# Tuning a minibinder against a YbhB/YbcL family protein

One leucine on a target helix sits among four side chains of the starting binder, while a fifth hydrogen-bonds to its backbone. It belongs to a YbhB/YbcL family Raf kinase inhibitor-like protein from Actinomycetota, paired here with a 91-residue minibinder. All structures are models, and all outcomes are calculated from them rather than measured.

Target: MQMKRIARNLATLVALSALVTACSRDGRDMSAPSPDQTQSIAIVTTVAETVGTGFSITTPWADGGAIDAMFTCTGGSVSPSITFSNIAPDVVSLAVSLVDETAGSAVHWIVANIDVTQPTLSENAVPAGAIQAINVAGTTGYHAPCAPAGETHTFRLTGYGLPQQLDLPDGTDSITLINAIELAALDTVSNTFVVAG

Starting binder: GEELIETIEAILGDEEEAEEAARYKIKPSEKYRKAFFLLLPLFMEVDDPEIQEAIKEAAMLIKKAMRARAGLEEYKRLRELLRKIKGFLEQ

The two are predicted to dock like this:
């Protein structure tokens, strides 16, 4: 049985050589790119966000970090401030969603129809004209993140840039509102935080 | 429904625009943006999963086109999806 690969083999594939060897060089080309490229996932994410639109959010927590208890069920249950930046010219309205990824993407908060000319949600407030979904607790608005005792839950806050206002009422159910947001959104960006019970 | 059908027909009837936009990576005419806006309420009303998925994919491709990022394969796929959506609307 012959292997077609063989031919290749000679080729030099060695070219692989190039292996180069991946070595360090800085040569360029090593490695870096691999597990060192975990960084690369981070780098790709950063580059994609920068190259794509640069659309970003500023939150009162570090990505992947703990959130201040004032925003949680054990503290003040205050909705956090969110600021949007690098908003593309074809974006007319902004939205956010907050879901508990550990609990099946339970919806804690959705706000839509945020006017792009005032691209900030203040603590414990939503701007005039914005709409909010019914959250997982069956109320309209912010349901503070909460984790059962002994558990750590990861929450994701996503910001969206939309090319239109949504013609939906305040108190729209969360599935309807998130589907409308996700269908319409031109740009998205998200980060996470953790809450320990 | 009827305005979306007319908009889709206008898009499908202008193959040259699609080919030019794909080739030169430029934005298509406003009828694509109009189709995008009309797809949103349709998506919220339709309960057929296959049509819901067609609308999602069409909307995604129109977003790429509105940002001058759609190539030939994307425009071909978009036209297929728009024919499928039109066929559904005409039942």
């Amino acid at each position: 049985m012959q292997m077609k690969r063989i031919a290749r083999n000679l080729a030099t594939l060695v070219a692989l050589s190039a292996l180069v060897t991946a070595c360090s060089r800085d040569g360029r080309d090593m490695s870096a790119p691999s597990p060192d490229q975990t960084q690369s996932i981070a780098i790709v994410t950063t580059v994609a966000e920068t190259v794509g639109t640069g659309f970003s959010i500023t939150t009162p927590w570090a990505d992947g970090g703990a959130i201040d208890a004032m925003f949680t069920c054990t503290g003040g249950s205050v909705s956090p401030s969110i600021t949007f930046s690098n908003i593309a010219p074809d974006v007319v309205s902004l939205a956010v969603s907050l879901v508990d990824e550990t609990a099946g993407s339970a919806v804690h908060w959705i706000v839509a129809n945020i006017d792009v000319t005032q691209p900030t949600l203040s603590e414990n407030a939503v701007p005039a004209g914005a709409i909010q979904a019914i959250n997982v607790a069956g109320t309209t608005g912010y349901h503070a993140p909460c984790a059962p005792a002994g558990e750590t839950h990861t929450f994701r806050l996503t910001g969206y840039g939309l090319p239109q206002q949504l013609d939906l009422p305040d108190g729209t159910d969360s599935i309807t509102l998130i589907n409308a947001i996700e269908l319409a959104a031109l740009d998205t960006v998200s980060n996470t935080f953790v809450v320990a019970g | 429904g009827e305005e979306l059908i007319e908009t889709i027909e206008a898009i499908l009837g202008d193959e040259e625009e699609a080919e030019e936009a794909a080739r030169y990576k430029i934005k298509p005419s406003e009828k694509y943006r109009k189709a995008f806006f009309l797809l949103l309420p349709l998506f919220m009303e339709v309960d057929d999963p296959e049509i819901q998925e067609a609308i999602k994919e069409a909307a995604m491709l129109i977003k790429k086109a509105m940002r001058a990022r759609a190539g030939l394969e994307e425009y071909k796929r978009l036209r297929e999806l728009l024919r499928k959506i039109k066929g559904f609307l005409e039942q």

That leucine is L183, and the binder faces it with helices 3 and 4. Each round mutates the incumbent, the best binder so far.

## Round 1: R69E

What does reversing a loop charge do?

Result: Predicted affinity falls sharply. Neither side chain holds a target contact, but the pose shifts and binder R67 loses its salt bridges to target D90 and D187 and its packing against L186. Those aspartates may repel the glutamate.

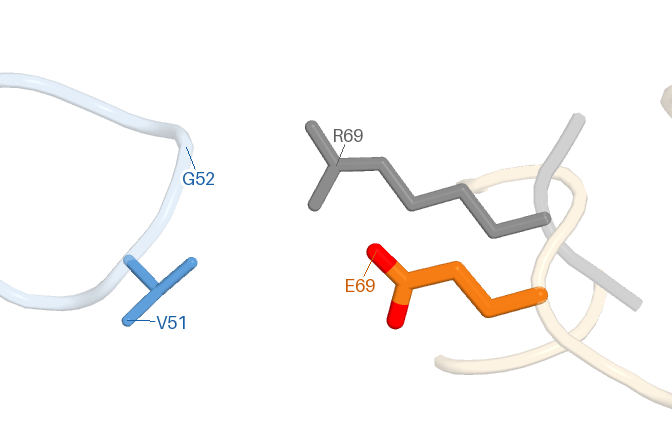
R69E near target V51 and G52, with the old side chain gray, the new one orange and target residues blue. Only one of the repeated predictions is pictured each time, with dashes for its possible hydrogen bonds; a bond that most other predictions lack is treated as absent in the text.

## Round 2: R33N

Can asparagine replace this helix 3 arginine?

Result: The calculation strongly disfavors it. R33 only grazes target P163, asparagine makes no lasting contact, and the binder moves. So small a contact hardly explains the drop.

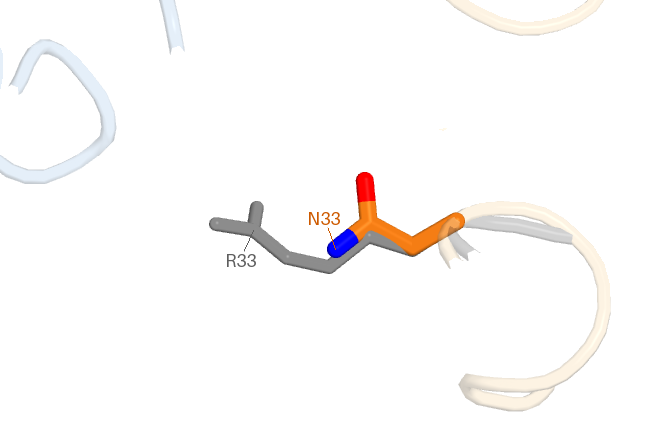
R33N, with no target residue near enough to draw.

## Round 3: F37Y

Does a hydroxyl on this ring matter?

Result: Predicted binding is essentially unchanged, so F37 stays. Phenylalanine rests against target P163 and Q164. In a shifted pose, tyrosine keeps Q164 and hydrogen-bonds to the P163 backbone, apparently an even trade.

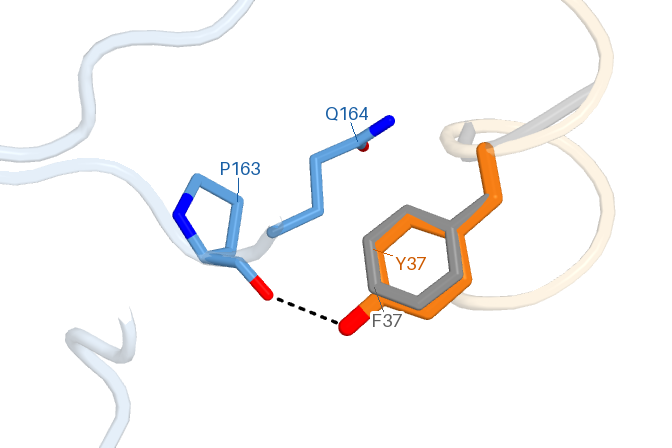
F37Y beside target P163 and Q164.

## Round 4: K63L

What if this helix 4 lysine becomes leucine?

Result: Predicted binding is much weaker. K63 hydrogen-bonds to the backbone of target E182, L183 and A185 and leans on L186. Leucine's side chain cannot donate such bonds, which may be why the variant has no reliable modelled placement.

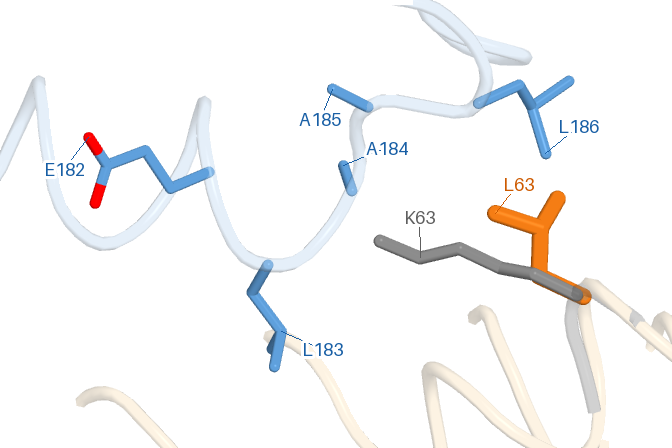
K63L laid onto the earlier pose, beside target residues E182 through L186.

## Round 5: M44I/K63N

How do a branched residue and a short amide fare together?

Result: Predicted affinity falls steeply. Binder M44 lies against target L168, whereas I44 merely brushes T176 in the altered pose. N63 keeps target L186 but bonds only to the A185 backbone. Either mutation could be responsible.

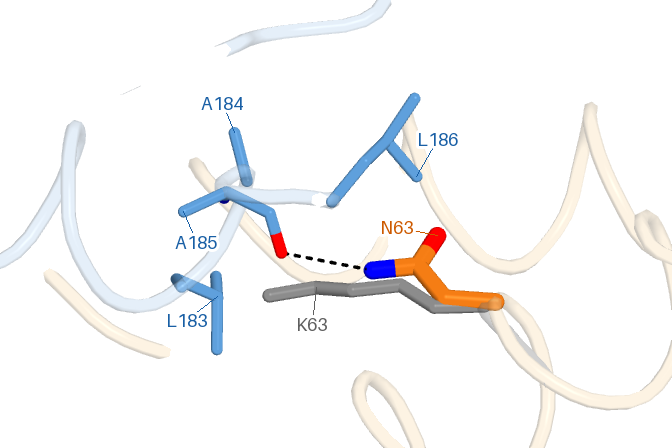
K63N with target L183, A184, A185 and L186.

## Round 6: F37Q/K56L

What happens when one position turns polar and another hydrophobic?

Result: The pair is disfavored by the calculation. Q37 keeps target Q164 but loses P163, and position 56 leaves target L183 for L13 and L16. Binder M44 and A59 also lose their packing, so the new leucine may be drawing the binder toward another patch.

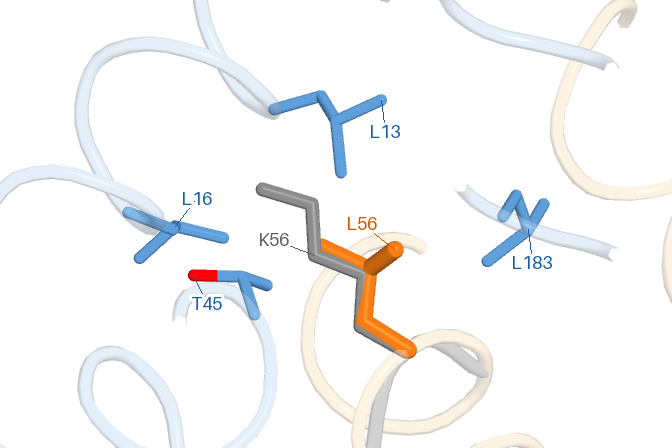
K56L with target L13, L16, T45 and L183.

## Round 7: R69K

What about another positive residue in the loop?

Result: Predicted affinity holds about level, and the starting design remains the incumbent. Lysine likewise has no stable target partner, though the pose moves and binder M44 leaves target L168. Alongside R69E, this suggests that charge matters here even without contact.

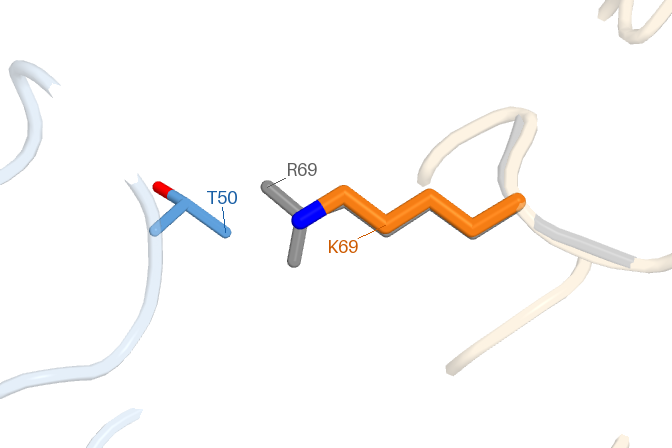
R69K near target T50.

## Round 8: L40V

Does a smaller hydrophobic residue suit the middle of the interface?

Result: Predicted affinity rises, and L40V is carried forward. Leucine touches target A180 and L183; valine keeps L183 as the binder resettles. The shorter side chain may let the helix seat more comfortably.

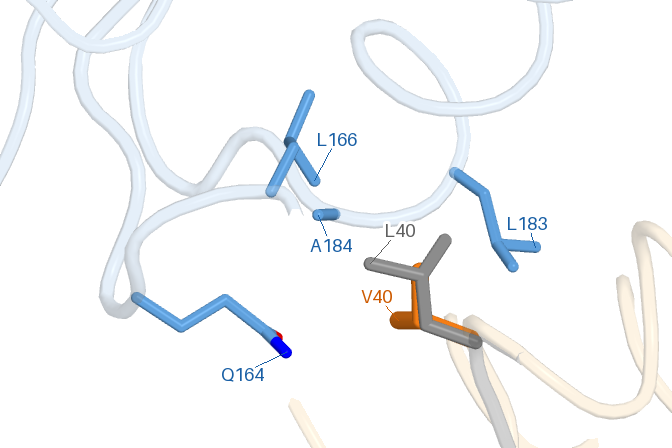
L40V among target Q164, L166, L183 and A184.

## Round 9: F37Q/M44L

How do glutamine and leucine do on either side of V40?

Result: Predicted binding is stronger, and both mutations join the incumbent. Q37 gives up target P163 but stays against Q164, hydrogen-bonding to it through its own backbone. L44 adds target T176 to methionine's L168 and A180 contacts, and binder V40 gains A180, though K63 loses its bond to target E182. Neither mutation is tested alone, so the credit cannot be divided.

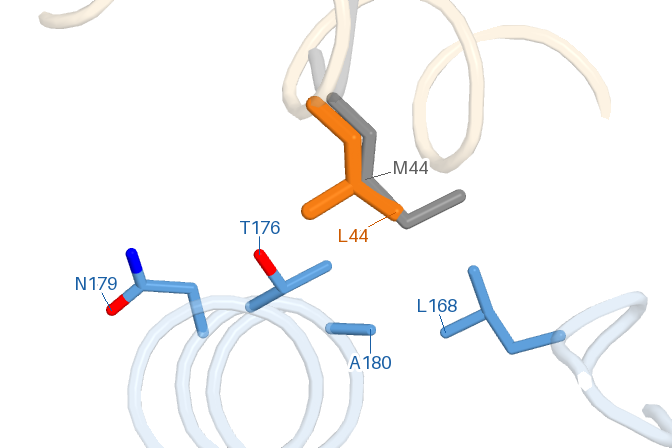
M44L with target L168, T176, N179 and A180.

## Round 10: K25G/F43L

What follows from trimming a loop lysine and an interface ring?

Result: The calculation heavily disfavors the pair. Position 25 has no regular target contact either way. F43 spans target N179 and L183, while leucine reaches only L183. Lost coverage is a plausible cause, but so is a loop loosened by glycine.

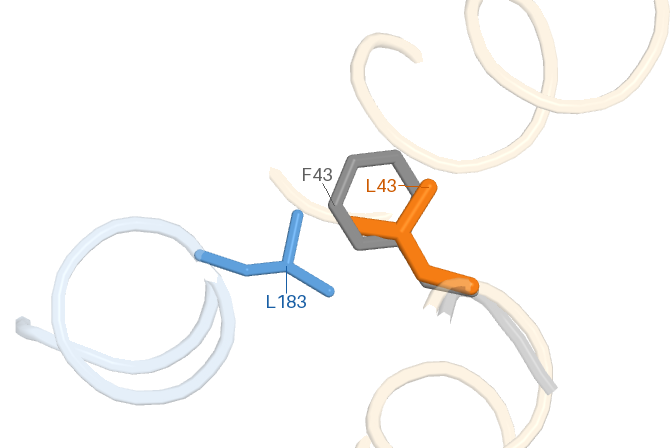
F43L beside target L183.

## Round 11: R33N/R67K

Can two arginines give way to shorter residues?

Result: Predicted affinity falls. In the incumbent, R33 hydrogen-bonds to the backbone of target P163, a link asparagine loses. K67 bonds to the target's L186 backbone but forms neither of R67's salt bridges, hinting that positive charge alone does not secure them. Both losses may contribute.

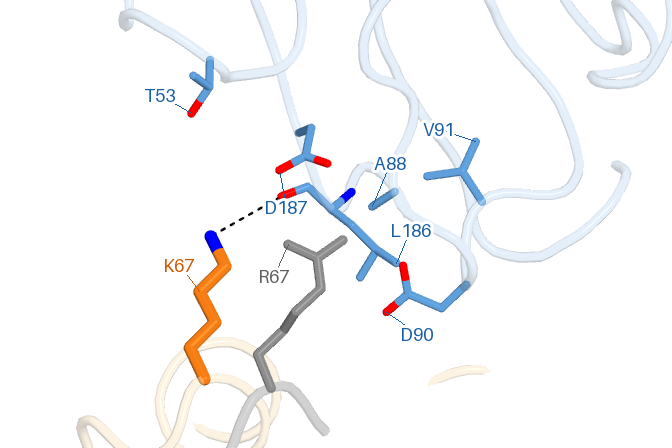
R67K near target D90, L186 and D187.

## Round 12: F36T/R67N

What do small polar residues do at these two positions?

Result: Predicted binding is far weaker. F36 sits against target P163 and A184, whereas threonine just skims L183. N67 forfeits both salt bridges and only grazes target E49 and V51. As the pose shifts, binder R33 pairs with target D90, apparently without making up the loss.

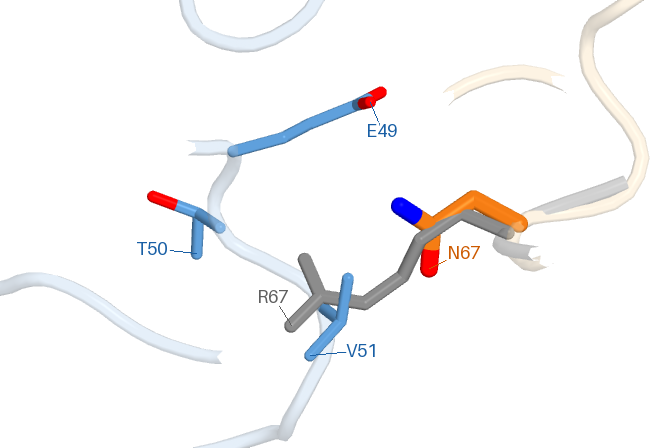
R67N near target E49, T50 and V51.

## Round 13: R67F

Can an aromatic ring stand in for this arginine?

Result: Predicted affinity falls a long way. Phenylalanine still rests on target L186 but cannot form salt bridges with D90 and D187. The binder moves, and its R33 again picks up D90. This single mutation suggests that R67's charged tip matters beyond its packing.

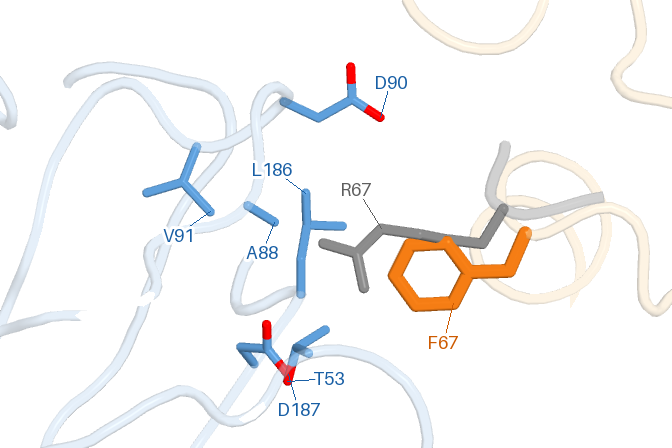
R67F near target D90, L186 and D187.

## Round 14: V40Y/A59F

How does the interface take two added rings?

Result: They are strongly disfavored by the calculation. Both positions still touch target L183, and Y40 trades A184 for L166. However, binder L44 loses target L168 and T176, and Q37 loses its hydrogen bond. The added bulk may prop these neighbors away.

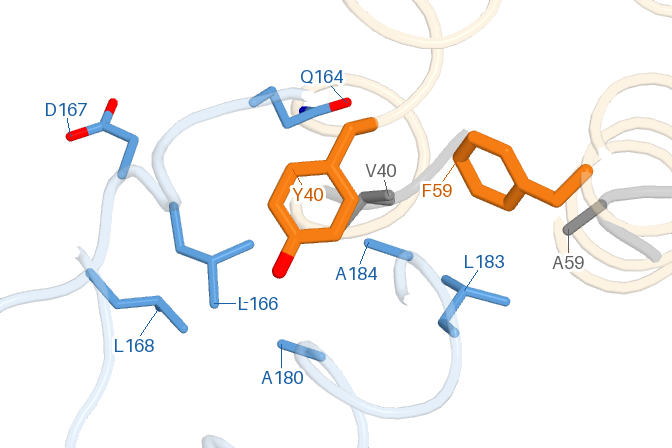
V40Y/A59F with target residues including L166, L168, A180 and L183.

## Round 15: F36L

What if leucine replaces this helix 3 ring?

Result: The calculation favors it, and F36L is kept. Phenylalanine presses on target P163 and A184, while leucine only brushes those two, Q164 and L183. Elsewhere, binder I55 gains target L183, M66 gains P163, and K63 recovers its bond to E182. Less bulk may let helix 4 settle in.

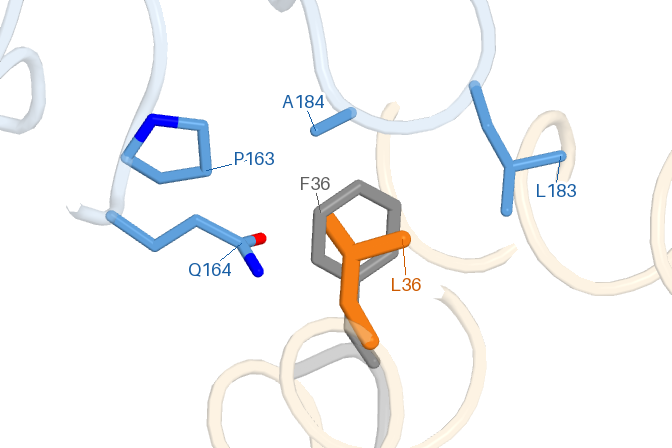
F36L among target P163, Q164, L183 and A184.

## The resulting design: F36L/F37Q/L40V/M44L

The best design has a confidently modelled interface and much stronger predicted binding than the start.

Final binder: GEELIETIEAILGDEEEAEEAARYKIKPSEKYRKALQLLVPLFLEVDDPEIQEAIKEAAMLIKKAMRARAGLEEYKRLRELLRKIKGFLEQ

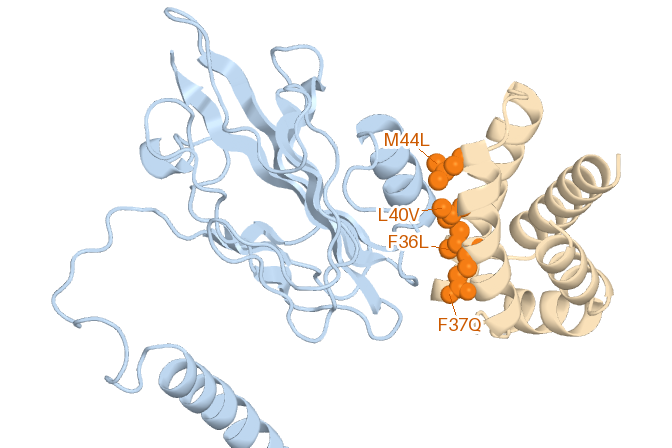
The whole complex, target pale blue and binder pale orange, with the F36L/F37Q/L40V/M44L side chains as orange spheres.

## What this target wants

The predictions favor a close hydrophobic fit around target L183, supplied by binder V40, F43, I55, A59 and presumably the carbon chain of K56. Moderate size suits helix 3: valine is preferred over leucine at 40, and leucine over phenylalanine at 36. Binder Q37 and L44 are favored as a pair, the first against target Q164 and the second across L168, T176 and A180.

The favored designs also keep long, positive side chains. Binder K63 bonds to the target backbone at E182, L183 and A185, R67 bridges D90 and D187, and R33 reaches the P163 backbone.

The calculations argue against replacing those three or putting a negative charge at binder position 69. They also disfavor adding rings at 40 and 59 together. Shrinking F43 and making K56 hydrophobic deserve caution too, though each is tested only alongside another mutation.